Edits to a minibinder against Megasphaera Csm2

The target is the CRISPR system Cms protein Csm2 from Megasphaera, possibly a single domain of it.

Target sequence: MKDIAREAESVILQLKAENRGKWRLQTNQLRKFLTAVNSLTNHVNVYKAKHPQATELPEELVGEVQFLKVKAAYQAGRFPDVRKFMDACKMEKSITEIGTSIEKYEEFSRYMEALVAYHKYHEGDN

Starting binder: SEEEDAKFLRRAKYILKFAAYFIDEYEEDGEDMTRAKEVLKLAQDYLENGGDPEGLKKLMKALMKAMFNPDNQ

The two are predicted to dock like this:
Amino acid sequence: MKDIAREAESVILQLKAENRGKWRLQTNQLRKFLTAVNSLTNHVNVYKAKHPQATELPEELVGEVQFLKVKAAYQAGRFPDVRKFMDACKMEKSITEIGTSIEKYEEFSRYMEALVAYHKYHEGDN
Amino acid sequence: SEEEDAKFLRRAKYILKFAAYFIDEYEEDGEDMTRAKEVLKLAQDYLENGGDPEGLKKLMKALMKAMFNPDNQ
Repeated sequence: MKDIAREAESVILQLKAENRGKWRLQTNQLRKFLTAVNSLTNHVNVYKAKHPQATELPEELVGEVQFLKVKAAYQAGRFPDVRKFMDACKMEKSITEIGTSIEKYEEFSRYMEALVAYHKYHEGDN
Repeated sequence: SEEEDAKFLRRAKYILKFAAYFIDEYEEDGEDMTRAKEVLKLAQDYLENGGDPEGLKKLMKALMKAMFNPDNQ
């Protein structure tokens, strides 16, 4: 079992250190992406409730996972601080590794929650 | 293969649905999505009219380019 919390904090601290404390990830720059992640998490939870034995996502949710990469890339292209964040947490790779797996999506979701939590925790350190 | 083509077409329908949501969402924020909307319509019509996977792939690539146009700022 990976220590997701330590990995997430390491990413946040690395970003701050490598940018001489000048890295600032503003909430509105990631809002649409984080909203999309939360919505997809809710859709997966509803699907699991209806299909408690399922291990694989249905095609519609696989499409939604794939489109999450598009949203990440769009925001990264518009905001340099978002690009630095996405690169440091290897967001595209993390999303690609979900494939069709419910378990891997849940790991991704926990990683996202930890990233947000540690970003807020260290927000005042500069 | 025919199986790979069918899988692509099923998934493409959902990808175009999410692209429509994306375009609406960013247009509400003031982004100019005129070209993206035109290409989306072309892709949706092509799929609905039984268009082949290779033609649809080209339209979906054009759609992504229109959505990501640097001049849409």

All structures and outcomes here are computed predictions of binding, not measurements.

1. The first candidate makes the edit I15F in binder helix 1, where isoleucine only grazes target Q66 and F67. It scores above the starting design and becomes the baseline. F15 rests against target F67 and V70, probably because its larger ring reaches nonpolar surface that isoleucine leaves uncovered. Binder R10 also gains a salt bridge to target E59.

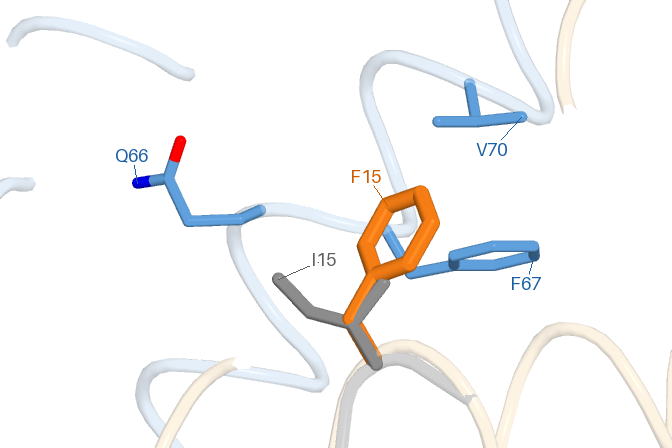
I15F near target Q66, F67 and V70, with the old side chain gray, the new one orange and target residues blue. Dashes in these pictures mark polar contacts in a single prediction; only those that persist from model to model count as bonds in the text.

2. Y26R (helix 1) is paired with M67Q (helix 3). The tyrosine lies against target K32 and Y74 and hydrogen-bonds to Q75, while the methionine brushes target F67, V70 and Y74. The candidate ranks far lower, with no reliable binding pose, and is dropped. Arginine may be repelled by target K32, or glutamine may be too polar for its surroundings.

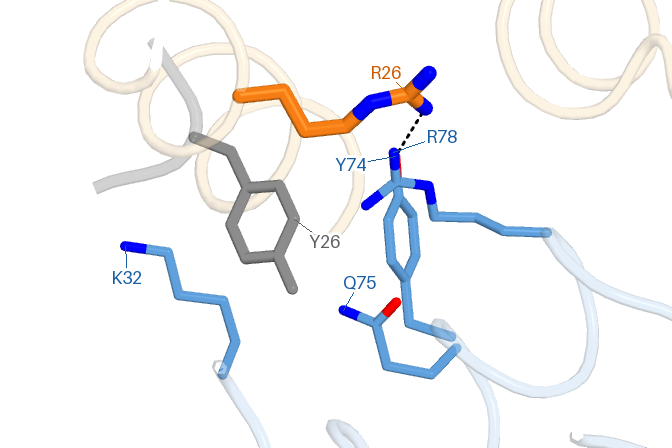
Y26R near target K32, Y74, Q75 and R78.

3. K17L replaces a helix 1 lysine that forms a salt bridge with target E60. This scores below the baseline and is not kept. Leucine scarcely reaches E60, and the bridge from binder R10 to target E59 also disappears, suggesting that this acidic patch favors a positive partner.

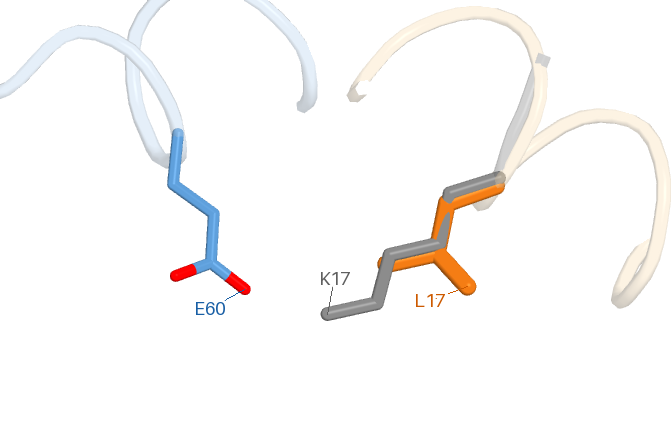
K17L beside target E60.

4. R10K and F18L both fall in helix 1, where R10 pairs with target E59 and F18 covers target E60, G63, E64 and F67. The candidate ranks lower and is discarded. K10 finds no stable partner, and L18 retains only E64 and F67. Binder Y14 shifts from target E59 to E64, gaining a hydrogen bond, while binder K17 loses target E60. Either edit could be loosening the hold on the acidic patch.

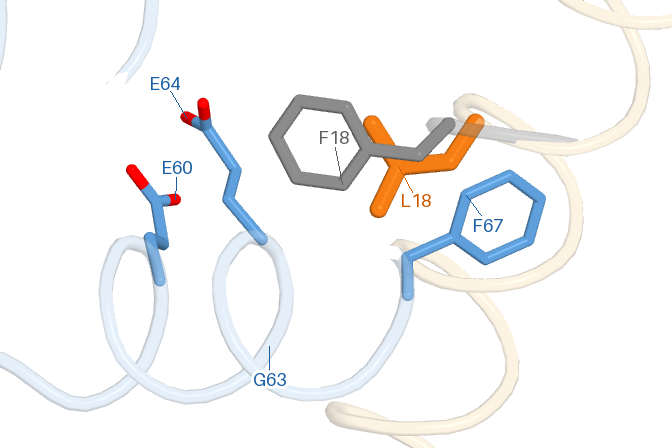
F18L against target E60, G63, E64 and F67.

5. R11N and Y26L alter helix 1 at the arginine bridging to target E59 and the tyrosine contacting target K32, Y74 and Q75. Together they score above the baseline, and both are carried forward. N11 hardly meets E59, L26 keeps only Y74, and binder E25 lets go of target K32. These losses do not explain the gain, and neither edit can be credited alone.

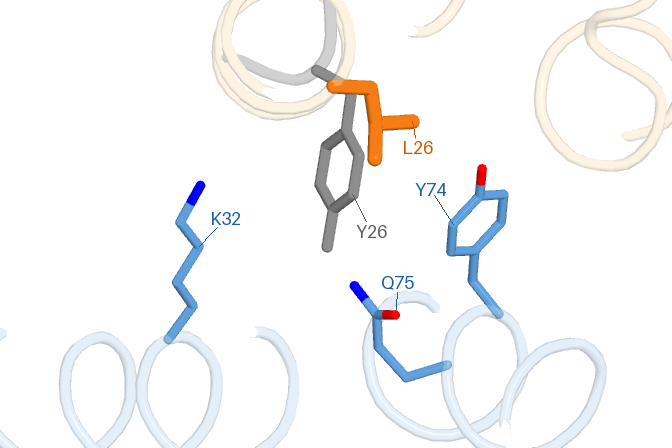
Y26L near target K32, Y74 and Q75.

6. Y14K and F18A replace two helix 1 rings, the first lying on target E59 and E60, the second spanning E60, G63, E64 and F67. The score falls far below the baseline, which stays in place. No dependable pose emerges. Losing both rings probably strips away too much packing surface for a new positive charge to compensate.

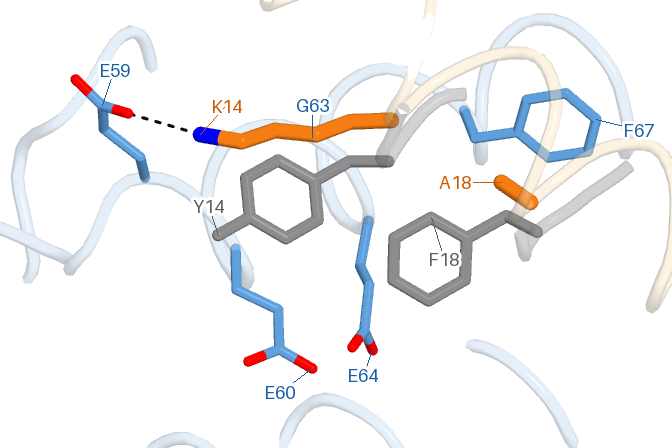
F18A and Y14K near target E59, E60, G63, E64 and F67.

7. F22Y and D29E are conservative edits in helix 1. F22 sits against target F67, K71 and Y74, while D29 hydrogen-bonds to target Q29 and pairs with K32. The candidate ranks about level with the baseline and is not adopted. Y22 keeps the same neighbors, and E29 lies against K32, preserving that salt bridge but not the hydrogen bond. Binder F15 picks up target V70, and binder E25 loses target K71. Retaining the ring and the charge seems to preserve the fit.

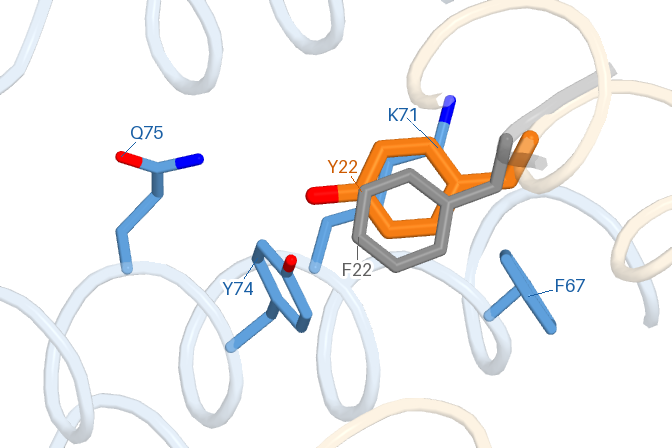
F22Y among target F67, K71, Y74 and Q75.

8. F18L is now combined with D29N, replacing the ring over target E60, G63, E64 and F67 and the acid that meets target Q29 and K32. The pair scores below the baseline and is set aside. L18 again holds only E64 and F67, and neutral N29 only skims K32. Binder Y14, K17 and E25 lose target E59, E60 and K71, respectively. The resemblance to candidate 4 suggests that a flat ring fits over side-chain-free G63 better than leucine does, although the lost charge may contribute.

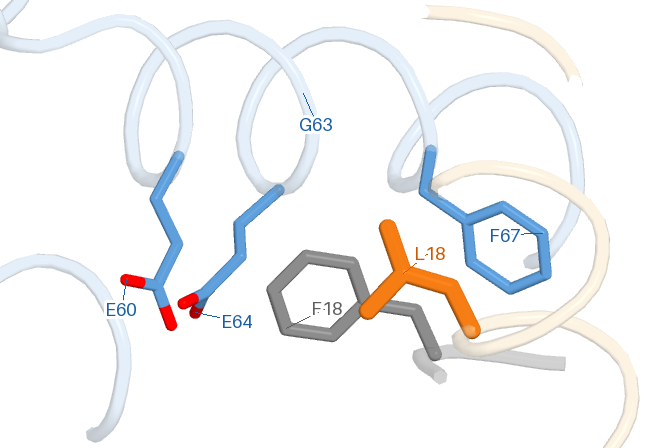
F18L beside target E60, G63, E64 and F67.

9. A19G and E25L remove, from helix 1, a methyl group touching target F67 and a salt bridge to target K71. The candidate ranks far lower, lacks a credible pose and is dropped. Glycine may destabilize the helix and leave a gap at F67, while leucine cannot pair with lysine.

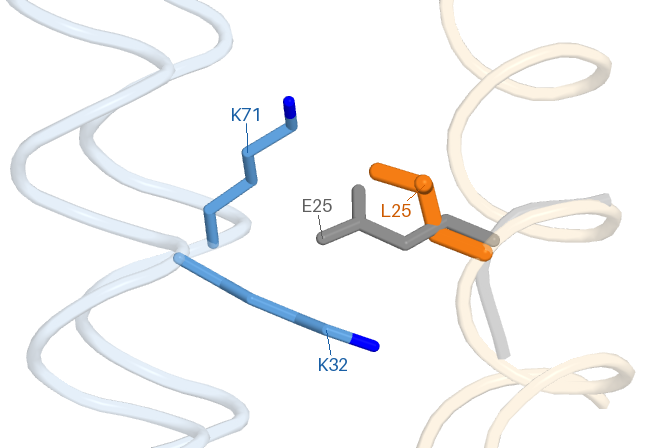
E25L near target K32 and K71, with the variant laid onto the earlier design's pose.

10. Y14F and E25Q edit the helix 1 tyrosine on target E59 and E60 and the glutamate paired with target K71. The score is essentially unchanged, so the baseline stands. F14 keeps both contacts, whereas Q25 makes no lasting ones. The hydroxyl and the salt bridge both appear dispensable, which points tentatively to glycine as the larger problem in candidate 9.

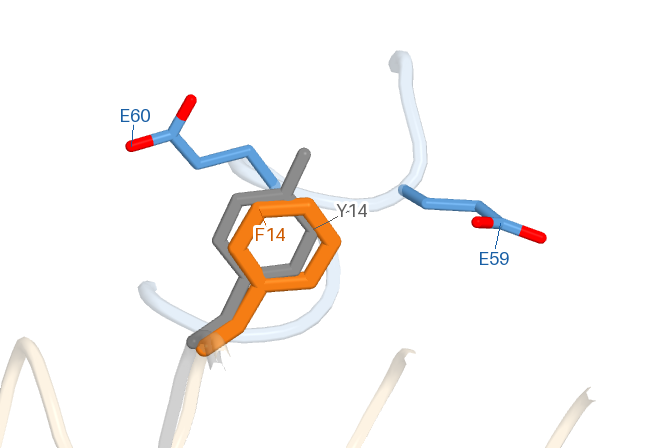
Y14F against target E59 and E60.

11. R10F and F22W bring larger rings to helix 1, replacing the arginine paired with target E59 and the phenylalanine against target F67, K71 and Y74. This candidate scores far below the baseline and is not retained. F10 touches E59 without a salt bridge, W22 adds target K32 to the old contacts, and binder E25 switches from K71 to K32. The lost charge pair or crowding by tryptophan could be responsible.

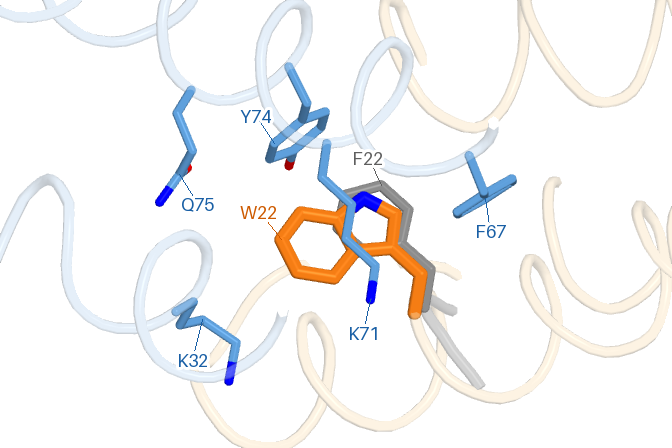
F22W among target K32, F67, K71, Y74 and Q75.

12. A19L enlarges the helix 1 residue touching target F67, while F22V shrinks the one against F67, K71 and Y74. The combination ranks far lower and is discarded, with no trustworthy pose. Leucine may not fit the alanine's space, and valine, which also favors helices less, is probably too short to replace the ring.

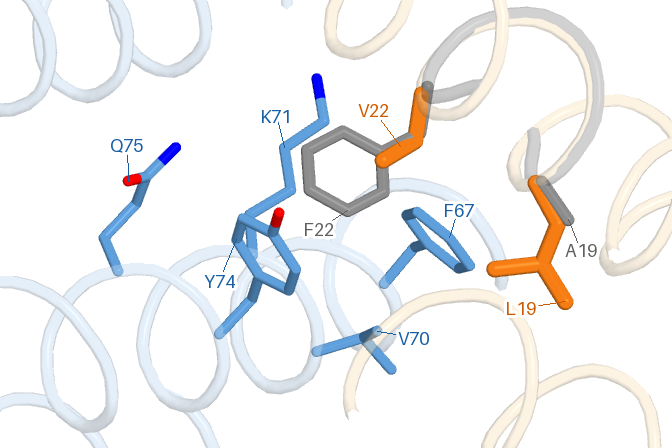
F22V and A19L near target F67, V70, K71, Y74 and Q75, with the variant laid onto the earlier design's pose.

13. K61E reverses the charge of a helix 3 residue that has no persistent contact with the target. It scores about the same as the baseline and is not taken up. E61 likewise finds no partner, so charge here probably matters little.

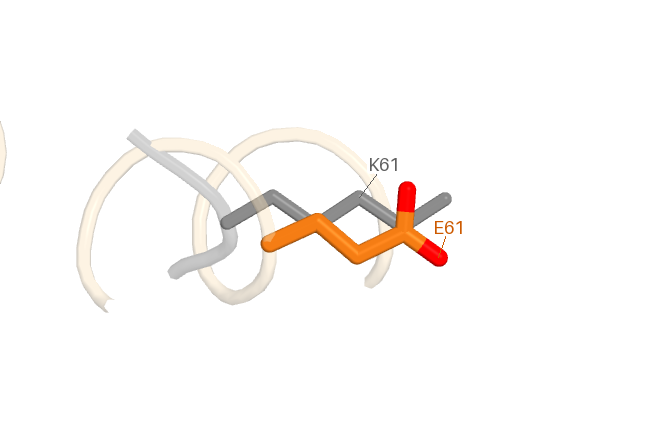
K61E, with no target residue close enough to be drawn.

14. F22L, made alone, replaces the helix 1 ring lying against target F67, K71 and Y74. The candidate ranks far lower and is dropped. Its pose cannot be assigned with confidence. Hydrophobicity alone appears insufficient here, and the flat ring probably fits between the target's aromatic side chains in a way that leucine cannot.

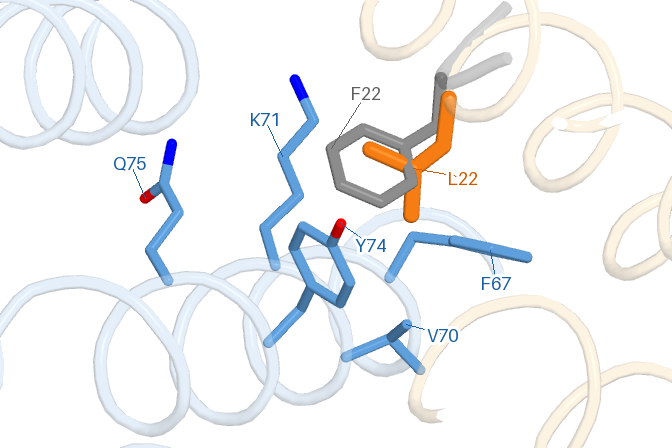
F22L among target F67, V70, K71, Y74 and Q75.

15. E31K changes a loop glutamate paired with target R78, and F68L changes a helix 3 ring on target V70, A73 and Y74. The candidate scores above the baseline and replaces it. L68 keeps A73 and Y74 and adds a backbone hydrogen bond to R78. Binder M67 settles onto target F67 and binder P70 onto target Y74, while binder E25 loses target K71. K31 places a like charge near R78, which should be unfavorable. Closer seating of helix 3 may outweigh this, but the edits are not tested separately.

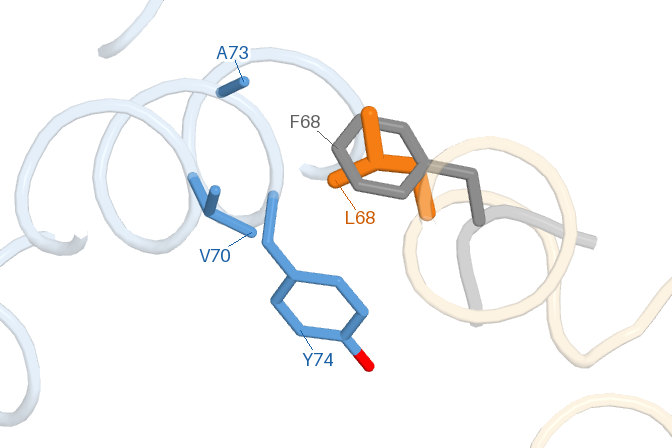
F68L beside target V70, A73 and Y74.

16. A19K (helix 1) and M67W (helix 3) enlarge two binder residues that both rest on target F67. The score drops far below the baseline, no convincing pose is found, and neither edit is kept. A buried charge, an oversized ring or both probably disrupt the packing around F67.

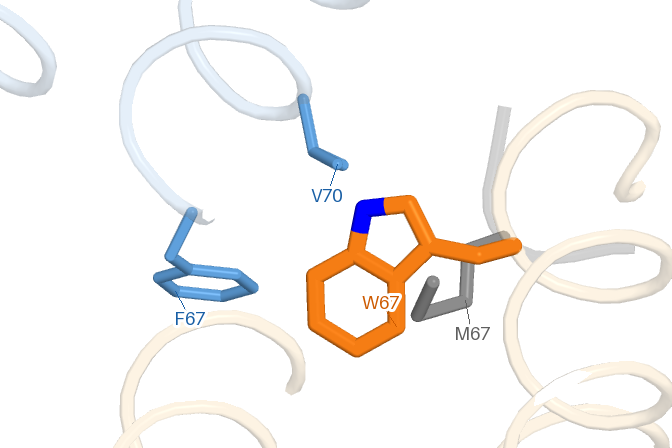
M67W near target F67 and V70.

The best design overall is candidate 15, which carries I15F, R11N, Y26L, E31K and F68L. It ranks far higher than the starting design, and its predicted interface is confident.

Final binder: SEEEDAKFLRNAKYFLKFAAYFIDELEEDGKDMTRAKEVLKLAQDYLENGGDPEGLKKLMKALMKAMLNPDNQ

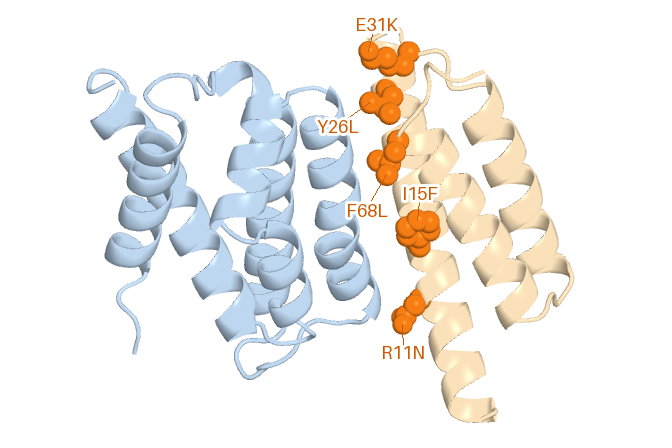
The final complex, with the target pale blue, the binder pale orange and side chains that differ from the start as orange spheres.

The predictions favor a binder that closely covers the target's helical surface at G63, F67, V70, A73 and Y74. This calls for phenylalanine at binder positions 15 and 18, and phenylalanine or tyrosine at 22. A small alanine at binder 19, methionines at 64 and 67, leucines at 26 and 68, and P70 complete the modelled packing. At one edge, target E59 and E60 are met by positive binder R10 and K17 and an aromatic ring at 14. At the other, target K32 pairs with an acid at binder 29, while the charge at 25 seems optional.

The clearest edits to avoid are leucine at binder 22 and leucine in place of the lysine at 17. Every candidate that changes binder R10, F18, A19 or M67 also ranks lower, though always with a second edit present. Additional contacts do not by themselves predict stronger binding, and the shape of the side chains around target F67 appears to matter more than their size.